Side-chain swaps in a minibinder against a MerR family regulator

The target is a bacterial MerR family transcriptional regulator: MADNLLDIAEVADRCGLAPSALRFYEQRGLIESTGRNGLRRTYHPDVLGRLAMIICAREAGFTLAEITRFTRATPGDTDIRANMAQKARDLEDDIARLLRMRDGLRHAATCTHEVLVDCPEFKRTLANPAPRPARTRKSSSTARRRSGAA

The starting binder is a 63-residue minibinder: MSPEEKERMKRYLHRRYRRFKRRYGNDDPEEAFVYFLQSIGSEGYDFDDEFIKELFQYLLENQ

Folding the sequences together gives this model.
């Protein structure tokens, strides 16, 4: 409804984003304004849900380009589905690493060693963790870290 | 802003962006730019659409 439109300052305040970041999101096609009230852009309140989804997807490891594509995806966009499957596999690896860390901390909390760092379980899981694998997503190849997994 | 003011601002922001990027670990240029805009947003900058577009292109070309 027109009476419920939000200006850019209200959207910025509610989402914790700088107004310039919101303008960049609009330029990238991630959000749309509904018009202007004088010099200021206005937005339908549904933009807040869109921004929350964008923020969540970024935390899951999607780039802005990927988010733009999947917000416009149709059922025929099979590469989008493959990308989502890859993100899920990346998260599975993260979950496994976090579970090992959790298990090590649980052991350390009940360990009977006089000096915590002498505990064999602590040394095995927390003091010498396995290197974290690089994600398979790429934007450039400086890249030995990022592209070396190819 | 006048064209001269825009150029001075772009050079200034480019120096800040390079320092910002040294701490920021993501290689996606669009995401890095959003975080950069966030990092300077509390300083009262209110760039118009055209300048934001020009700044992004400038930072891409002068990394």

Every structure and effect described here comes from a computed prediction of the interface, with nothing measured at the bench.

The binder's Q38D variant is predicted to bind the target worse than the starting design. Q38, on the binder's second helix, hydrogen bonds to the backbone of the target's G16 and A18 and rests against L17 between them. Aspartate is shorter and has no amide to donate a hydrogen bond, so it probably fits this loop poorly, though the variant cannot be placed reliably enough to check. The starting design remains the current lead.

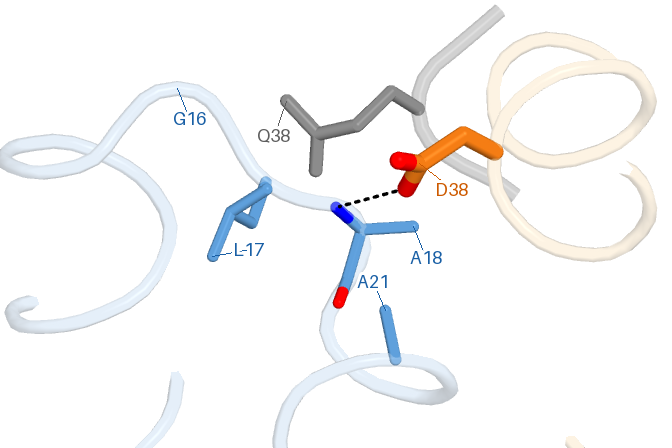
Q38D beside target G16, L17, A18 and A21, with the old side chain gray, the new one orange and target residues blue. In every panel, a dashed line is a polar contact in that particular model; the text follows the consensus of the predictions, so the two can differ.

Combining E31Q, F47S, D49F and I52Y seems to diminish predicted affinity. In the current lead, E31 forms a salt bridge with target R58, D49 pairs with target R36 and R41, and the F47 backbone hydrogen bonds to target R23. I52 lies against target S20, R23 and F24. Removing two acids from an arginine-rich interface could be costly, but the new pose is uncertain and no single swap can be blamed.

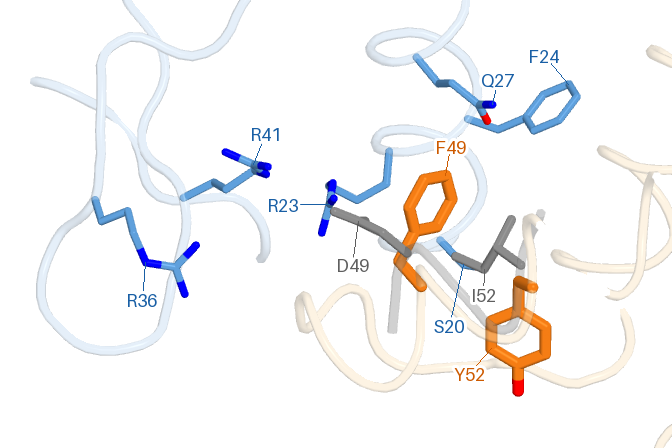
D49F and I52Y with target S20, R23, F24, Q27, R36 and R41.

Once P29M and L37V are introduced, the design becomes a weaker binder in the prediction. Both sit on the second helix, where P29 has no consistent partner and L37 touches target S20. Valine is shorter and less comfortable in a helix than leucine, which may matter, but there is no dependable model of this complex.

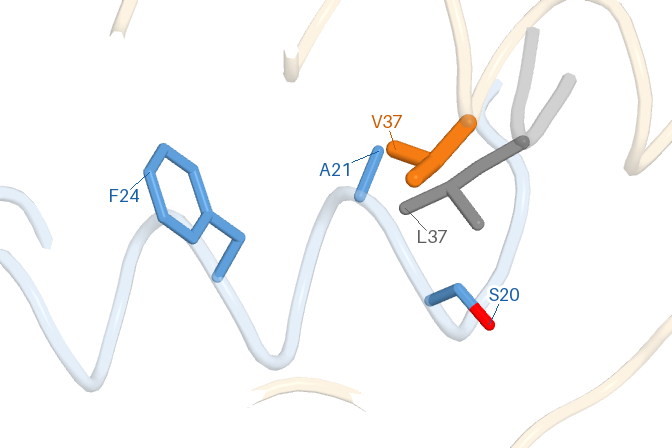
L37V near target S20, A21 and F24.

Predicted binding with S42E improves, and this variant becomes the current lead. S42, on the second helix, has no regular contact with the target, and glutamate only grazes target S147. Elsewhere, binder L37 picks up target F24 and the binder's F47 backbone bonds to target S20, while binder D49 loses its salt bridge to target R36. The benefit may be indirect, since the glutamate's own contact explains little.

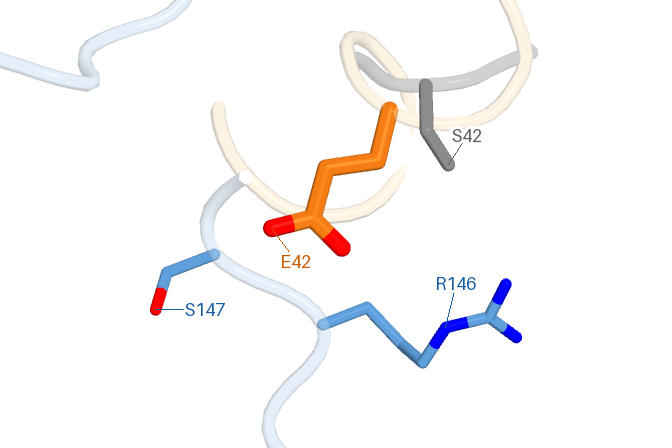
S42E near target R146 and S147, with the old binder laid onto the new pose.

The variant with E30L and Q38F is expected to bind far worse than the current lead. Binder E30 pairs with target R28 while leaning on target F24 and L64, and binder Q38 holds the loop backbone at target G16 and A18. The binding arrangement becomes unclear, but neither hydrophobic replacement could make those polar bonds, which is a likely reason for the drop.

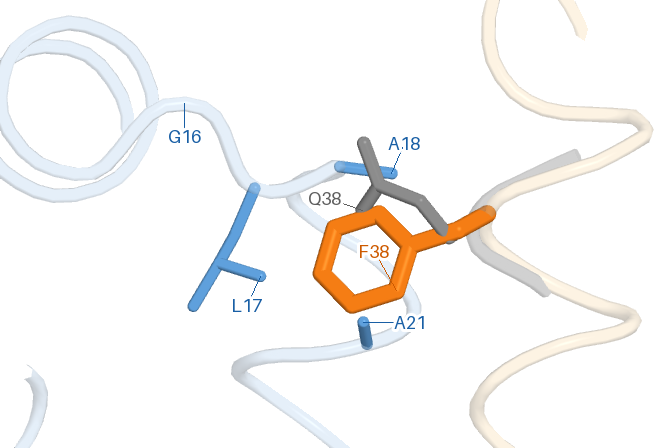
Q38F beside target G16, L17, A18 and A21, with the variant laid onto the earlier pose.

Pairing Y35F with F47R appears to cut modelled affinity sharply. Binder Y35 lies against target R58 and K138, and F47, in a binder loop, uses its backbone to bond to target S20 and R23. Arginine has the same backbone groups but may unsettle the loop or be repelled by target R23. The lost tyrosine hydroxyl could also count, and no trustworthy pose settles the matter.

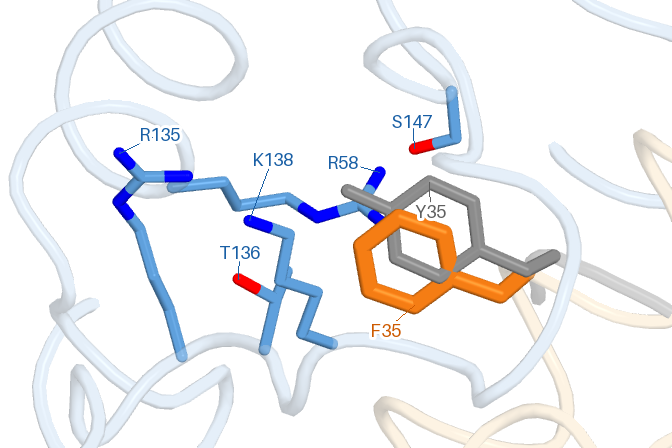
Y35F with target R58, R135, T136, K138 and S147.

With Y35I and D49N in place, the design is predicted to be neither a tighter nor a weaker binder, so the current lead stays. Isoleucine only brushes target R58, where tyrosine made fuller contact. On the binder's third helix, N49 gives up the salt bridge to target R41, but keeps its backbone bond to target Q27 and settles against target R23. Neither the ring nor that salt bridge looks essential here.

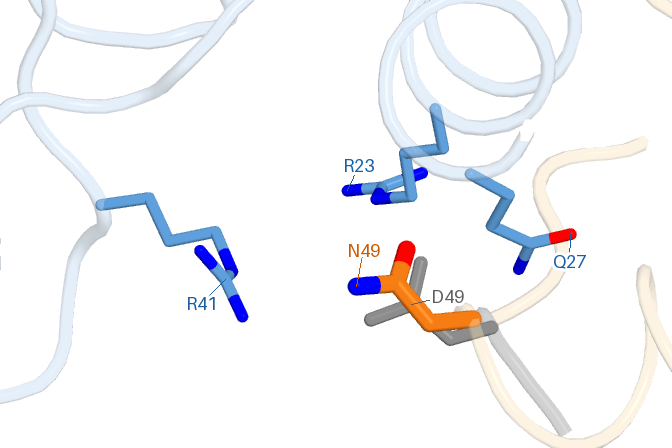
D49N with target R23, Q27 and R41.

Computed binding with V34L and G41T worsens greatly. On the second helix, V34 nestles among target F24, Y25 and R58, while G41 just reaches target A18. Both swaps add bulk, and threonine may crowd a spot where glycine allows a close approach. That remains a guess, because the variant finds no convincing position on the target.

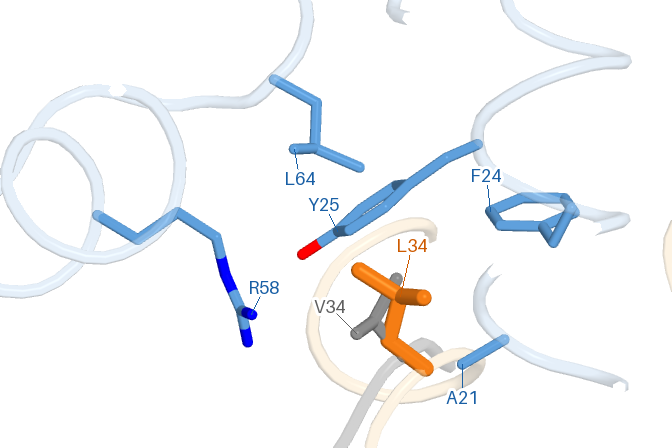
V34L among target A21, F24, Y25, R58 and L64.

The G25H variant is modelled to bind the target about as well, and it is not carried forward. Neither glycine nor histidine at this binder loop position makes a lasting contact with the target, which fits the neutral result even though the binder's placement shifts.

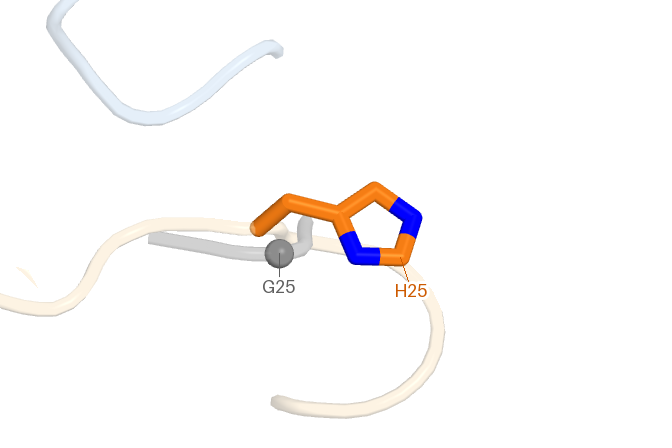
G25H, with the old binder laid onto the new pose and no target residue close enough to draw.

Together, E31N, V34F, E50D and K53F seem to enhance predicted affinity, and all four enter the current lead. Binder F34 keeps valine's contacts with target F24, Y25 and R58 and extends to target L17 and A21. Before and after, binder position 31 only skims the region of target R58, position 53 skims target Q27, and position 50 has no regular partner. Broader hydrophobic packing is a tempting explanation, but no swap is tested alone.

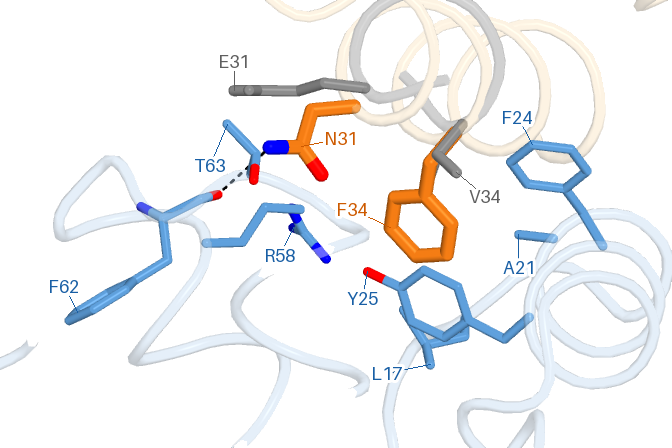
V34F and E31N with target L17, A21, F24, Y25, R58, F62 and T63.

Once D46H is introduced, the design becomes a far weaker binder by prediction. From its binder loop, D46 hydrogen bonds to target S20 and forms a salt bridge with target R23. Histidine does neither, making only glancing contact with target P19 and S20. Binder D49 takes up a salt bridge with target R23, apparently without making up the loss. As a single swap, this is good evidence for aspartate at position 46.

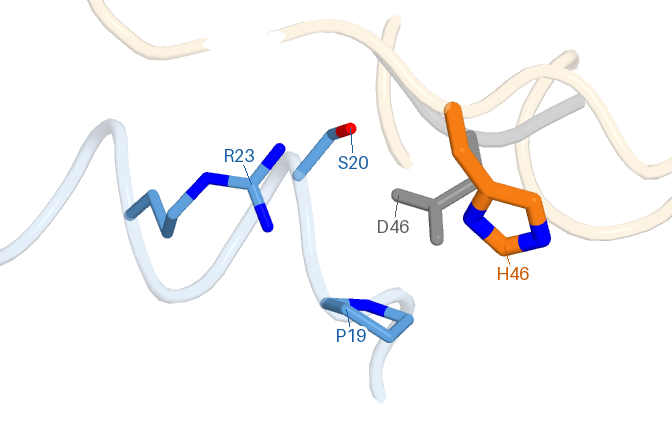
D46H beside target P19, S20 and R23.

Expected binding with N31K and G41I worsens steeply. Binder N31 lightly touches target R58, F62 and T63, so lysine would bring a positive charge near an arginine. Isoleucine adds a branched side chain near target A18, as threonine did earlier. Repulsion and crowding are both plausible, though the modelled complex is too uncertain to confirm either.

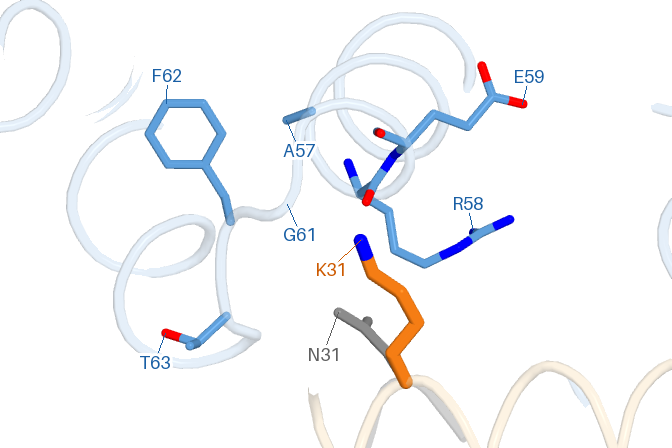
N31K near target R58, E59, F62 and T63, with the variant laid onto the earlier pose.

The variant carrying D49E, I52V, F53N and F56Q is predicted to bind far worse. Along the binder's third helix, E49 still pairs with target R41, N53 gains a hydrogen bond to target Q27, and Q56 still meets target F24. V52, however, loses isoleucine's hold on target S20, R23, F24 and Q27. The binder moves, with its E30 leaving target F24 and its L37 leaving target S20. Thinner hydrophobic packing is a reasonable suspect, although the four swaps cannot be separated.

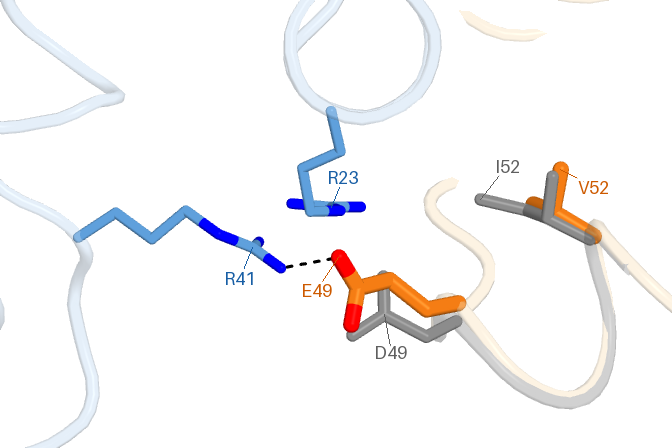
D49E and I52V with target R23 and R41, the old binder laid onto the new pose.

D46Y with D49T seems to reduce computed affinity severely. The swaps remove the acids that pair with target R23 and R41 respectively, and no clear pose emerges. Since an earlier variant tolerates a neutral residue at binder position 49 while D46H alone does badly, position 46 is the likelier source of trouble.

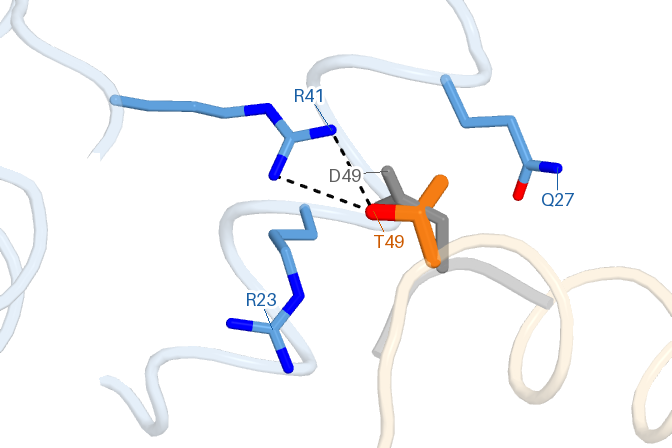
D49T with target R23, Q27 and R41.

Once F34V and Y35D are introduced, the design is modelled as a far tighter binder and becomes the current lead. Binder Y35 lay against target R58 and hydrogen bonded to it, whereas D35 forms a salt bridge with it. Back at valine, binder position 34 gives up target L17 and A21 but keeps F24, Y25 and R58. Binder N31 also gains a backbone hydrogen bond to target R58, and binder Q38 closes onto target A18. Charge pairing may drive the gain, or the smaller valine may let the helix seat better. Either way, the wider reach of phenylalanine is not required.

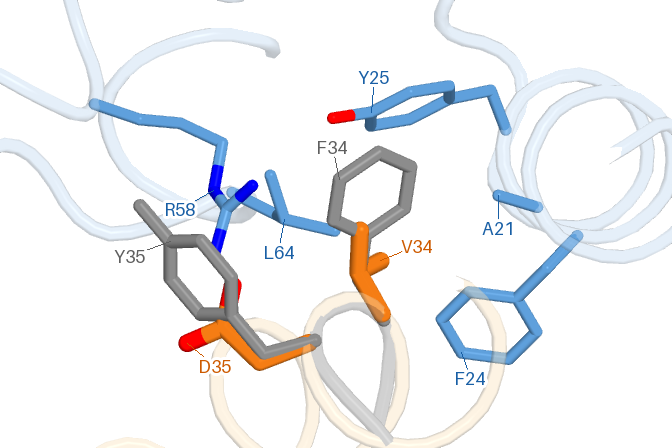
F34V and Y35D with target A21, F24, Y25, R58 and L64, the old binder laid onto the new pose.

Predicted binding with N31L holds, and the current lead keeps asparagine. Binder N31 hydrogen bonds to target R58 and the backbone of target F62, while leucine simply lies against target R58, T63 and L64. Binder D28 gains a hydrogen bond to the target's L64 backbone, and binder V34 loses touch with target R58. The gains and losses appear to cancel.

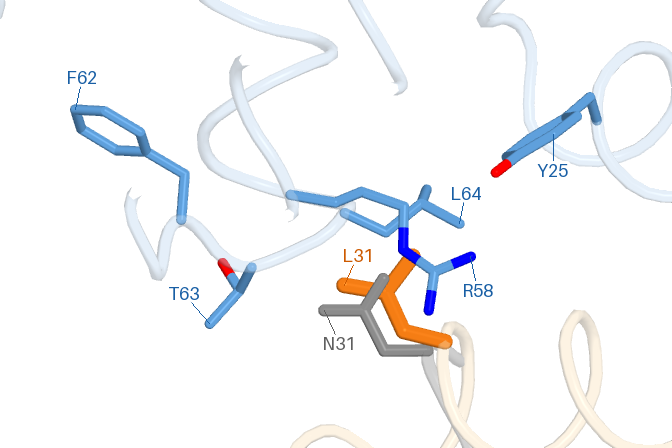
N31L with target Y25, R58, F62, T63 and L64.

The best design overall carries E31N, Y35D, S42E, E50D and K53F. It is predicted to bind far better than the start, with a confidently modelled interface.

Its sequence is: MSPEEKERMKRYLHRRYRRFKRRYGNDDPENAFVDFLQSIGEEGYDFDDDFIFELFQYLLENQ

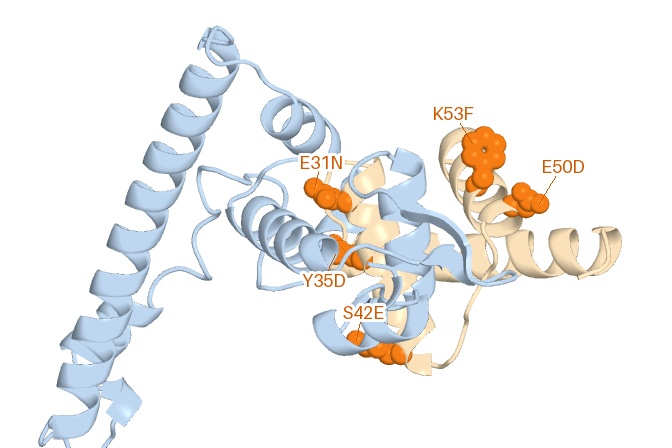
The whole final complex, with the target pale blue, the binder pale orange and side chains that differ from the start as orange spheres.

For this target, the predictions favor a hydrophobic center bordered by acids. Binder F33, V34, L37, I52 and F56 gather around target F24, and variants that shorten L37 or I52 fare worse, though always alongside other swaps. Around that center, binder E30 pairs with target R28, D35 with target R58, D46 with target R23 and D49 with target R41. Single swaps make the clearest case for keeping binder D46, and for Q38, whose amide reaches the backbone of target G16 and A18.

The predictions leave some freedom in the binder: position 31 accepts asparagine or leucine, position 49 can take asparagine in at least one combination, and glutamate is preferred to serine at 42 for reasons the contacts leave open. On the less direct evidence of combined swaps, they argue against bulk at binder position 41, against losing the acid at 30, and against positive charges facing target R23 or R58.